Student: A tryptophan on one of the target's helices lies in the middle of this site, with acidic residues on either side. The target is a PadR N-terminal domain-containing transcription regulator from the Terrabacteria group, and the binder is a nanobody.

The target sequence is: MTLPNPLEEVSGGLPRSFLRSCLLLLIAEKPSYGYDLQEGLNALGMVNADPGGLYRTLRSMEHDGLVASVWDSSEVGPPRRVYSLTEDGMDWLHAWAGAHAETRRILGSFLERYADVDASKPL

The starting nanobody is: QLQLVESGGGLVQAGGSMRLSCAASGTDDDTSVGWHRQAPGKQRELVAKILFSYEKYDDSVKGRFTISRDNTKNTVYLQMNSLKVEDTAVYYCAAKVLAGSARYYWGQGTQVTVSS

The predicted pose of the binder on its target:
């Protein structure tokens, strides 16, 4: 099993795959418009998801077969794309959720050991 | 580049066991690797796949087949136990890469024949 490579993170940054996994999660909770996904990412604490980057990522995910979209014209205003997960998208969501759980465990171990170092060497 | 080479197929008696190997050079952690099979006159169907620690199995093989990955050898295994005549097929290793484009890469296939 291979976890996301921590060396790909720049100080405080999250891996690129985290954005995709967050989008899969939001879409799995309900079929979603791109606008709603931007709000959902913000609520998850994703600090740097500009709209252009979001839509490029959604197109890439659709090209990779992780999501599908249809036009929805059921309300006032112009039609909008509604995104939903494919079977592959759900499989990848499960896989990434497992990887994130392992990362959380590792980070927890790191922080506990750091606390011991900090407590044993007061400044 | 990505290359998939299957091995381990052959003839086995019903109730027996067999392990298939797929040398999956050029794969990374964003690569889903799995096994598909095609019996004579039938469409190719998913048997099992692995992505990170996530394993997915066709219902017909659950409890009998186990997929595993050894990243130190870049190899994916399919352990097949309690084999049945209906497991007879050509087994293909397959990989799906997310980086850049959604495409499947296929191995050449290995024949598995289960005799009664």
């Amino acid at each position: 099993m291979t976890l996301p490579n921590p060396l790909e993170e720049v100080s405080g940054g999250l891996p690129r795959s985290f954005l995709r996994s967050c989008l899969l999660l939001l879409i799995a909770e309900k079929p979603s418009y791109g606008y709603d996904l931007q709000e959902g990412l913000n609520a998850l604490g994703m600090v740097n998801a500009d709209p252009g980057g979001l839509y490029r990522t959604l197109r890439s995910m659709e090209h990779d077969g992780l999501v599908a979209s249809v036009w929805d014209s059921s309300e006032v205003g112009p039609p909008r794309r509604v995104y939903s997960l494919t079977e592959d998208g759900m499989d990848w969501l499960h896989a990434w959720a497992g990887a994130h759980a392992e990362t959380r465990r590792i980070l927890g171990s790191f922080l506990e050991r750091y606390a011991d170092v900090d407590a044993s060497k007061p400044l | 580049q990505l290359q998939l080479v299957e091995s381990g197929g052959g003839l086995v008696q019903a109730g027996g066991s067999m392990r298939l190997s797929c040398a999956a050079s050029g794969t990374d952690d964003d690569t889903s690797v799995g096994w598909h099979r095609q019996a004579p006159g039938k469409q190719r169907e998913l048997v099992a796949k692995i992505l990170f620690s996530y394993e997915k199995y066709d219902d017909s093989v659950k409890g009998r087949f186990t997929i595993s990955r050894d990243n130190t050898k870049n190899t994916v295994y399919l352990q097949m136990n309690s084999l049945k005549v209906e497991d007879t097929a050509v087994y293909y290793c397959a990989a799906k890469v997310l980086a850049g484009s959604a495409r499947y890469y296929w191995g050449q296939g290995t024949q598995v024949t289960v005799s009664s």

How should I read the comparisons?

Tutor: Every structure and outcome here is computed, and none is measured. Residues are numbered sequentially along each chain, without an antibody numbering scheme. Each trial makes one replacement in the current lead, meaning the best design so far.

Student: In the binder's CDR2, Y54 hydrogen-bonds to target D91 and rests against D91, H94 and A95. Does Y54N improve binding, or is it a liability?

Tutor: It's a predicted liability, so the starting design remains the current lead. The variant cannot be placed reliably on the target, which leaves its contacts unknown. Asparagine is probably too small to cover the stretch of helix that the ring covers.

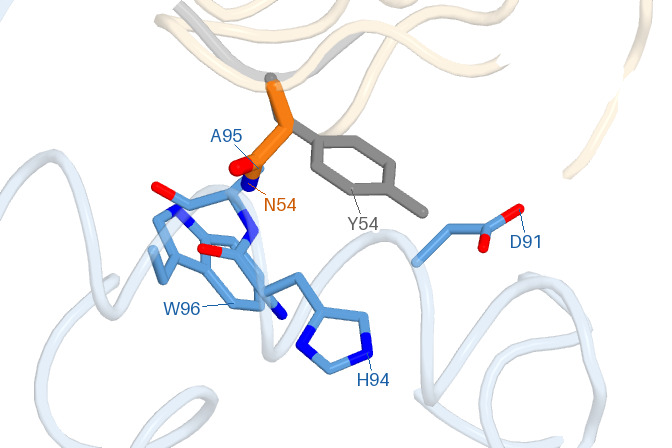
Y54N is laid onto the earlier design's pose, with the old side chain gray, the new one orange, and target D91, H94, A95 and W96 blue. In every panel, a dashed line is a polar contact in that particular model; the text follows the consensus of the predictions, so the two can differ.

Student: The binder's A99, in CDR3, has no consistent target contact. Assess whether A99G damages binding.

Tutor: It doesn't; predicted binding improves, and A99G is carried forward. The backbone at this position now hydrogen-bonds to target D64. Glycine allows backbone angles that other residues resist, which may let the loop turn toward that carboxylate.

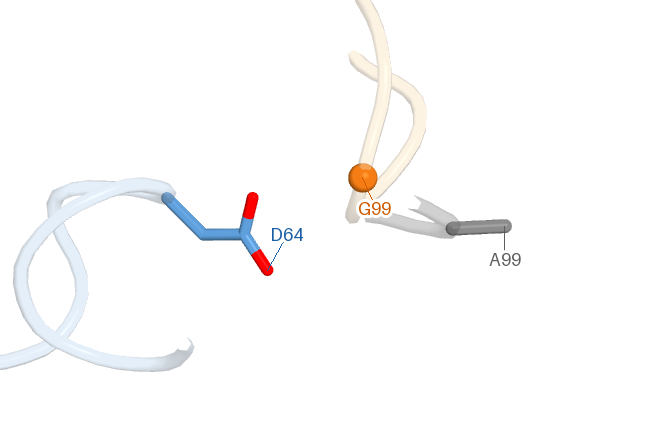
A99G is shown beside target D64.

Student: Binder S101, in the same loop, also lacks a steady partner. S101G: good idea or bad idea for binding?

Tutor: Good idea; computed affinity rises, and the current lead now carries both glycines. The G101 backbone hydrogen-bonds to target D64, and binder A102 gains a backbone-to-backbone hydrogen bond with target H63. Removing the side chain seems to let the main chain settle against the end of that helix.

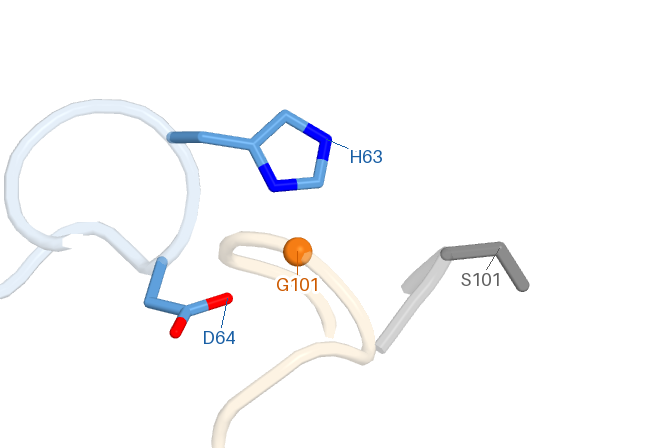
S101G is shown near target H63 and D64, with the old binder laid onto the new pose.

Student: Binder G99 has its backbone bond to target D64. Does the G99H variant hold on more tightly?

Tutor: Seemingly not; its modelled grip loosens, so glycine stays. Histidine keeps the backbone bond, but binder K96 no longer presses against target D88, nor binder L98 against target D64. Making room for the ring may shift those neighbours.

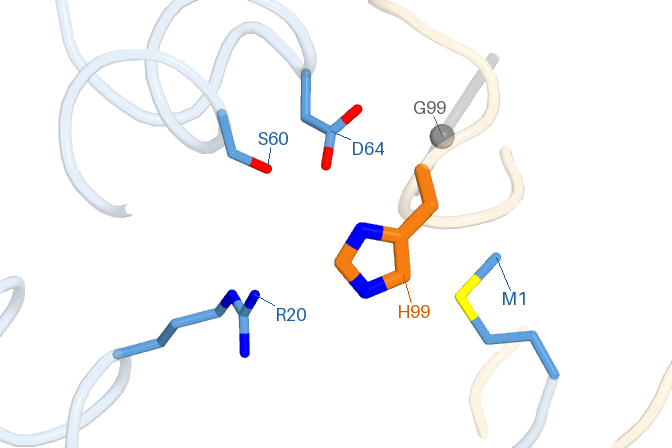
G99H is shown with target M1, R20, S60 and D64.

Student: Binder A102 pairs its backbone with that of target H63. Does A102G improve binding, or is it a liability?

Tutor: Neither; it's predicted to be neutral, and the current lead keeps alanine. Glycine only grazes target H63 and D64, and binder K96 loses its hydrogen bond to the D64 backbone. Gains elsewhere, including a salt bridge from binder D30 to target R20, may offset the losses.

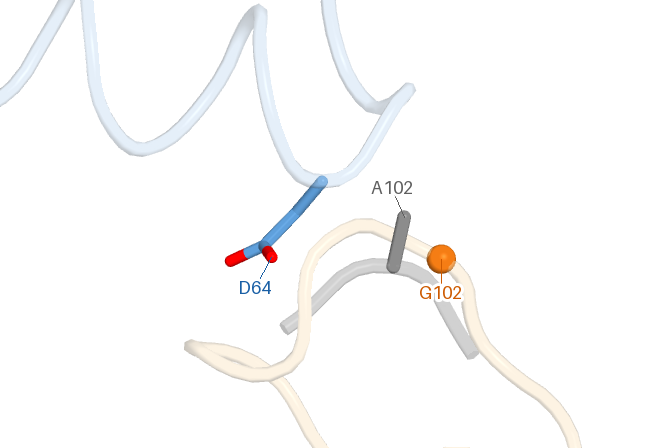
A102G is shown near target D64, with the old binder laid onto the new pose.

Student: Binder G101 reaches target D64 through its backbone. Assess whether G101Q damages binding.

Tutor: It does; predicted binding suffers, and G101 stays. Glutamine finds no lasting contact, and binder A102 loses its bond to target H63. Binder R103 picks up hydrogen bonds to the backbone of target E62 and H63, apparently too little compensation. The loop's close fit probably depends on glycine here.

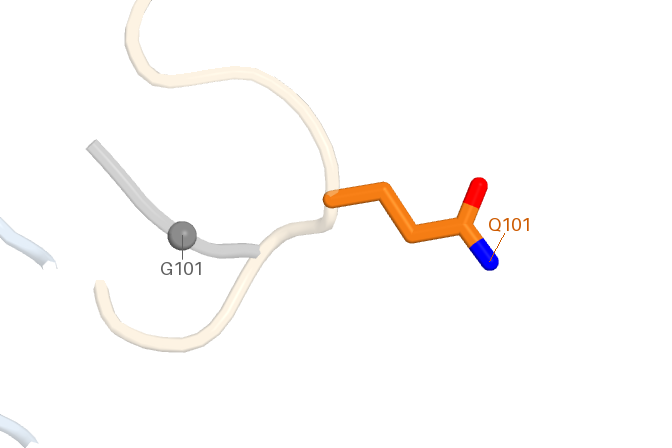
G101Q is shown with the old binder laid onto the new pose and no target residue close enough to draw.

Student: Back to binder Y54, with its hydrogen bond to target D91 and its ring against D91, H94 and A95. Y54F: good idea or bad idea?

Tutor: Neither, really. Predicted binding holds steady, and tyrosine stays. Phenylalanine gives up the hydrogen bond but lies against the same residues. Set beside Y54N, this suggests that the ring matters much more than the hydroxyl.

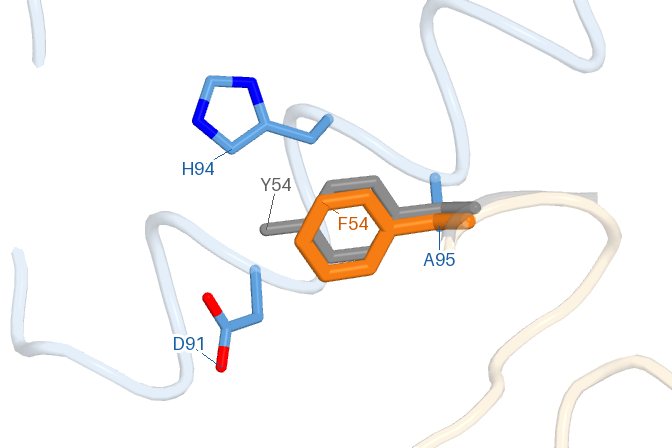
Y54F is shown against target D91, H94 and A95.

Student: Binder A102 still has its backbone bond to target H63. Does the A102S variant hold on more tightly?

Tutor: Seemingly not; its modelled grip stays similar, and the current lead is unchanged. Serine merely brushes target H63, D64 and G65. As with glycine, binder D30 gains a salt bridge to target R20 while binder S32 and K96 lose contacts, so the exchange may be roughly even.

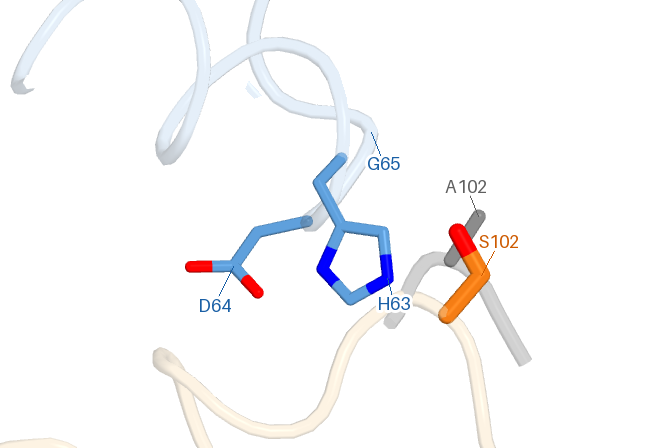
A102S is shown with target H63, D64 and G65.

Student: G99E puts an acid where the binder's backbone bonds to target D64. Does it improve binding, or is it a liability?

Tutor: It's a liability in the prediction and isn't kept. Glutamate loses that bond and hardly meets D64. Binder G100 gains a backbone bond to target H63, but binder K96 comes off target W92, and binder L98 off target W96. Repulsion from D64 may contribute, although histidine's result points to a broader need for glycine.

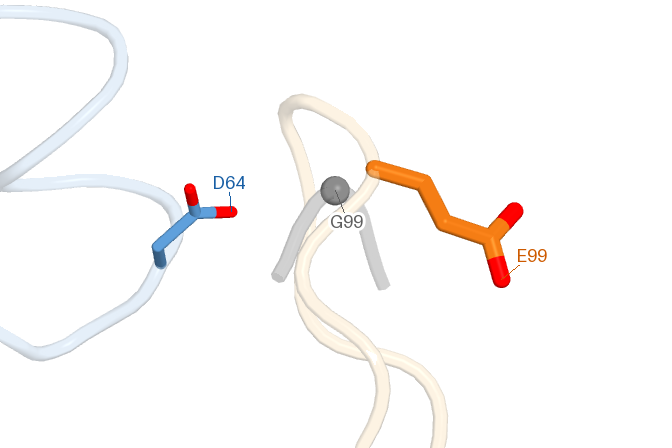
G99E is shown beside target D64.

Student: G101R brings a positive charge to the other binder glycine bonded to target D64. Assess whether it damages binding.

Tutor: It does; computed binding suffers, so G101 remains. Arginine forms no stable contact, despite the nearby acid. Binder A102 again loses its bond to target H63, while binder R103 bonds to the H63 backbone. The resemblance to glutamine suggests that loop shape counts for more than charge here.

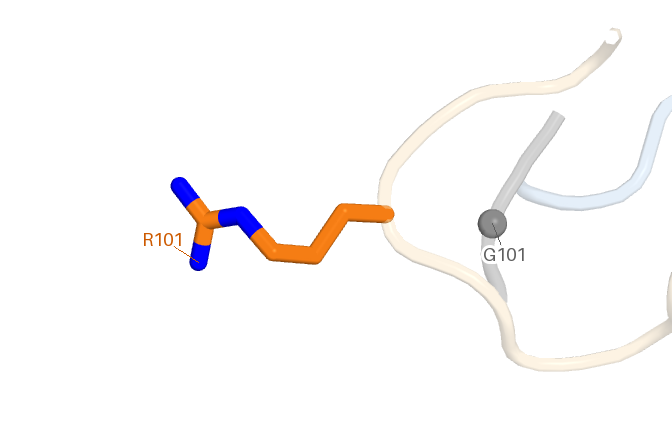
G101R is shown with the old binder laid onto the new pose and no target residue within drawing range.

Student: What about a positive charge at binder G99, whose backbone meets target D64? G99K: good idea or bad idea?

Tutor: Bad idea; predicted binding drops, and glycine stays. Lysine has no steady partner, the bond between binder A102 and target H63 disappears, and binder S32 and K96 leave target W92. Alanine, histidine, glutamate and lysine all trail glycine, so the likely problem is having a side chain at all.

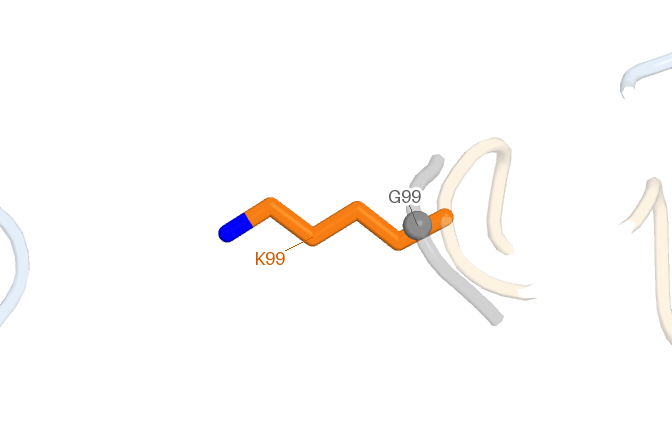
G99K is shown with the old binder laid onto the new pose and no target residue near enough to appear.

Student: Binder L98, in CDR3, nestles among target D64, L66, W92 and W96. Does the L98Q variant hold on more tightly?

Tutor: Seemingly not; its predicted grip loosens, so leucine stays. Glutamine hydrogen-bonds to target R20 but keeps only W92 of the old partners. Binder K96 also stops leaning on target D88 and W92. A polar amide is probably a poor match for this largely hydrophobic patch.

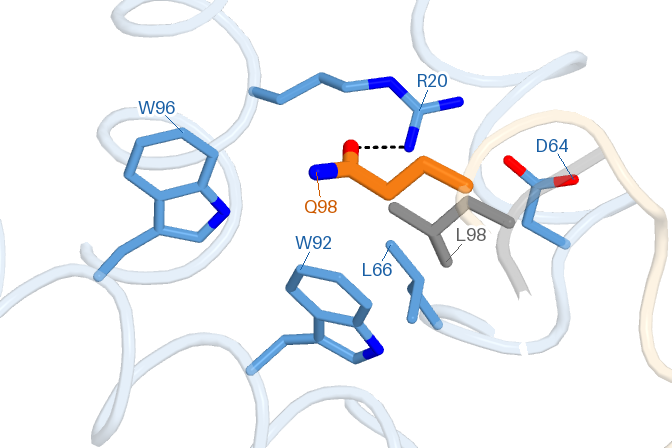
L98Q is shown among target R20, D64, L66, W92 and W96.

Student: In CDR1, binder D30 only skims target W92. Does D30E improve binding, or is it a liability?

Tutor: Neither; it's computed to be neutral, and D30 stays. Glutamate makes the same glancing contact with W92. The charge is unchanged, and the extra length seems to reach nothing useful.

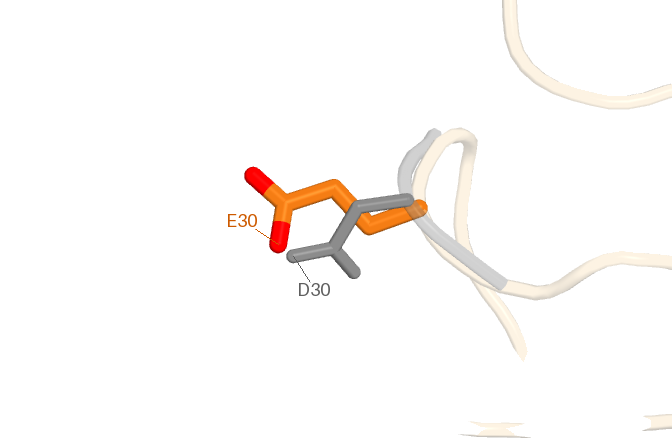
D30E is shown with no target residue close enough to draw.

Student: L98F puts an aromatic ring where the binder's leucine meets target D64, L66, W92 and W96. Assess whether it damages binding.

Tutor: It does; modelled binding suffers, and L98 remains. Phenylalanine touches target D64, L66 and W92 but misses W96. Binder K96 also loses its contact with target W92 and its bond to the D64 backbone. Hydrophobicity alone seems insufficient, and the flat ring probably fits less well than branched leucine.

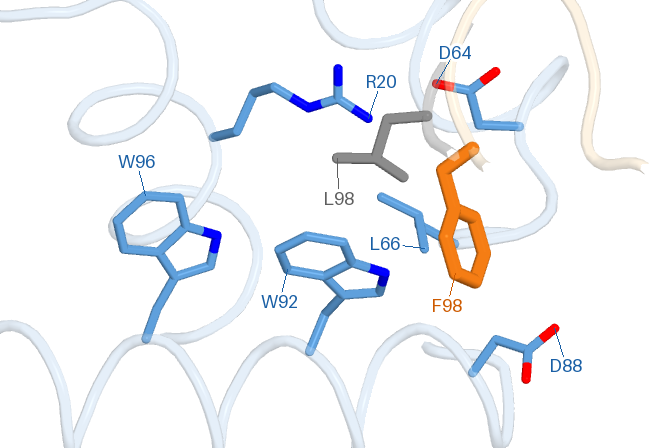
L98F is shown with target R20, D64, L66, D88, W92 and W96.

Student: Return to binder A102 and its backbone bond with target H63. A102N: good idea or bad idea?

Tutor: Neither, really. Expected binding holds steady, so alanine stays. Asparagine keeps the bond and adds contact with target D64 and G65. Binder D30 again bridges to target R20, while binder S32 and K96 lose contacts. This position appears to accept several smallish residues about equally.

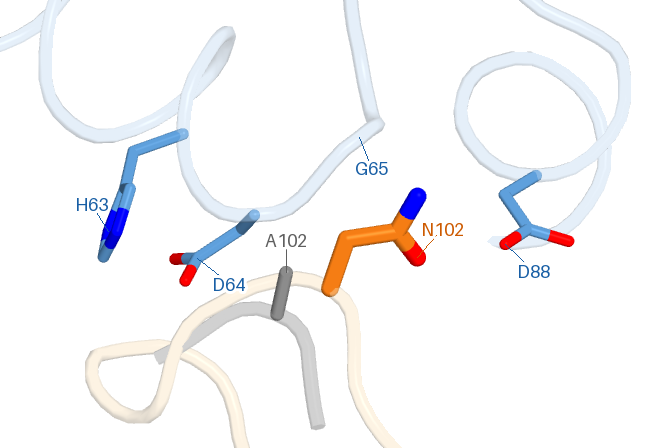
A102N is shown near target H63, D64, G65 and D88, with the old binder laid onto the new pose.

Student: L98G removes the binder side chain lying among target D64, L66, W92 and W96. Does this variant hold on more tightly?

Tutor: Seemingly not; its computed grip loosens, and the current lead keeps leucine. Only a faint contact with target D64 remains, and binder S32 and K96 lose touch with target W92. Glycine suits the neighbouring position, but here it presumably leaves the hydrophobic patch unfilled.

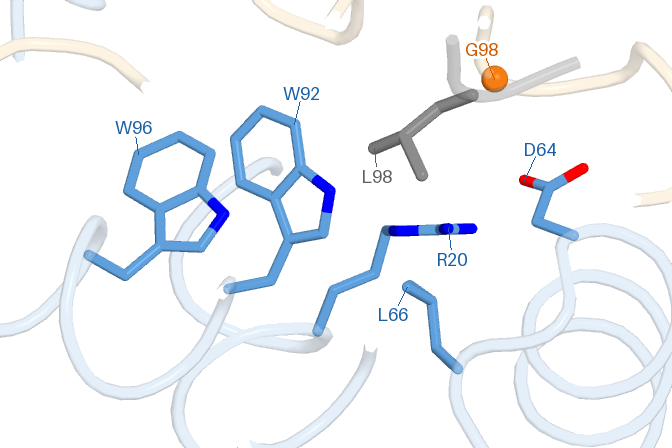
L98G is shown among target R20, D64, L66, W92 and W96.

Student: Binder S32, in CDR1, sits against target W92. Does S32F improve binding, or is it a liability?

Tutor: Neither; the prediction is neutral, and serine stays. The ring reaches target D91 as well as W92, and binder D30 gains contact with target W96. However, binder L98 loses that same tryptophan, and binder Y104 loses a hydrogen bond to target D88. The added bulk seems to redistribute contacts without a net benefit.

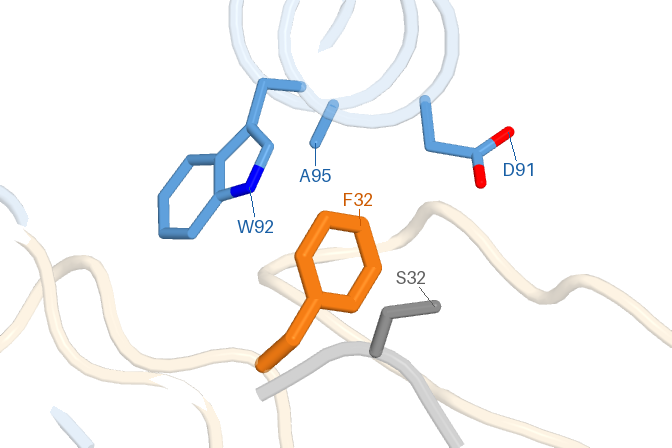
S32F is shown with target D91, W92 and A95.

Student: In the current lead, CDR2's F52 lies against target A95 and W96. Assess whether F52L damages binding.

Tutor: It doesn't; predicted binding improves, and F52L joins the two glycines in the current lead. Leucine sits against target W92 and A95. Binder K49 and L51 gain close contact with target D91, and binder D30 bridges to target R20. In exchange, binder S32 leaves target W92, and binder Y54 and K96 lose their hydrogen bonds to target D91 and D64 respectively. The smaller side chain may let CDR2 seat better on the helix, though the contacts alone don't settle why.

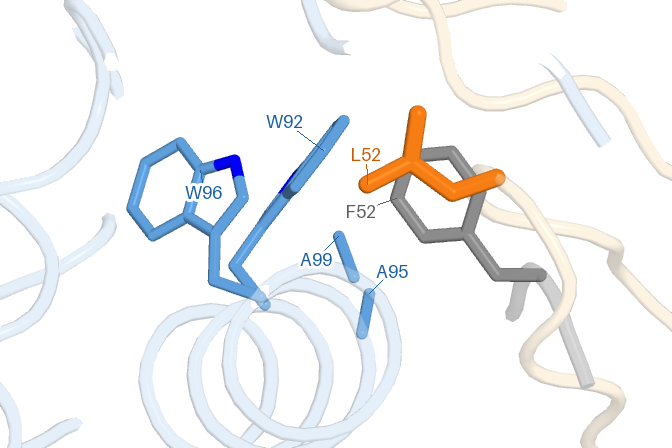
F52L is shown with target W92, A95, W96 and A99.

Student: Binder Y54 now rests on target D91, H94 and A95 without that hydrogen bond. Y54D: good idea or bad idea?

Tutor: Bad idea; predicted binding drops sharply, and tyrosine stays. Aspartate touches only target A95. The salt bridges from binder D30 to target R20 and from binder K49 to target D88 disappear, although binder K96 and Y104 regain some contacts. Losing the ring while placing a negative charge near target D91 probably explains the size of the drop.

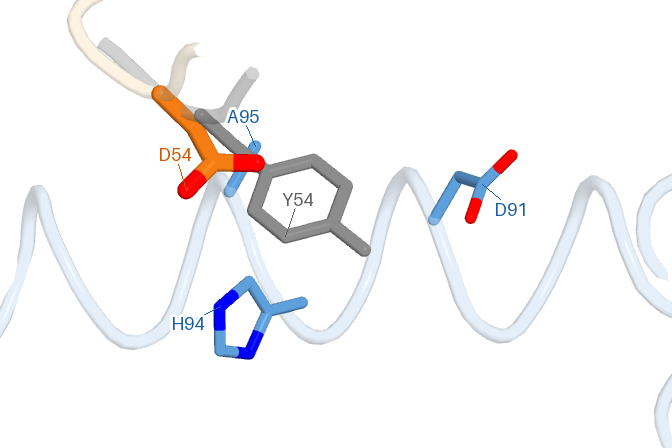
Y54D is shown beside target D91, H94 and A95.

Student: Which design ranks best overall?

Tutor: The one carrying F52L, A99G and S101G. Its predicted binding is far better than that of the starting design, and its modelled interface is moderately confident.

Its sequence is: QLQLVESGGGLVQAGGSMRLSCAASGTDDDTSVGWHRQAPGKQRELVAKILLSYEKYDDSVKGRFTISRDNTKNTVYLQMNSLKVEDTAVYYCAAKVLGGGARYYWGQGTQVTVSS

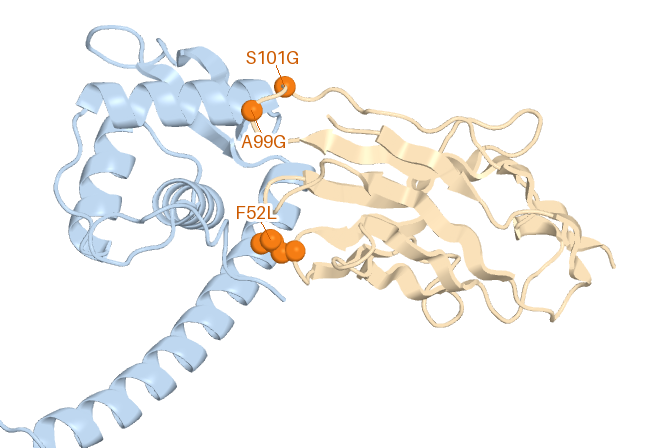
The whole final complex is shown with the target pale blue, the binder pale orange, and the side chains that differ from the start as orange spheres.

Student: So what does this target want from a binder?

Tutor: The predictions favor well-fitted hydrophobic side chains around target W92. Leucine is preferred at binder position 98, where it spans target L66, W92 and W96, and it also outranks phenylalanine at binder position 52. Binder position 54 favors an aromatic ring over target D91, H94 and A95, with the hydroxyl optional.

At target H63 and D64, the predictions favor contact through the binder's backbone, with glycine at positions 99 and 101. Binder K49, K56 and K96 form salt bridges with the acidic patch of target E87, D88 and D91, and binder L51 lies on the same helix, though no trial tests those four directly. Binder positions 30, 32 and 102 tolerate the replacements tried.

The changes to avoid, as modelled, are adding side chains at binder positions 99 or 101, even ones whose charge complements the target, making position 98 polar, aromatic or empty, and swapping the ring at 54 for a small polar residue, above all an acid.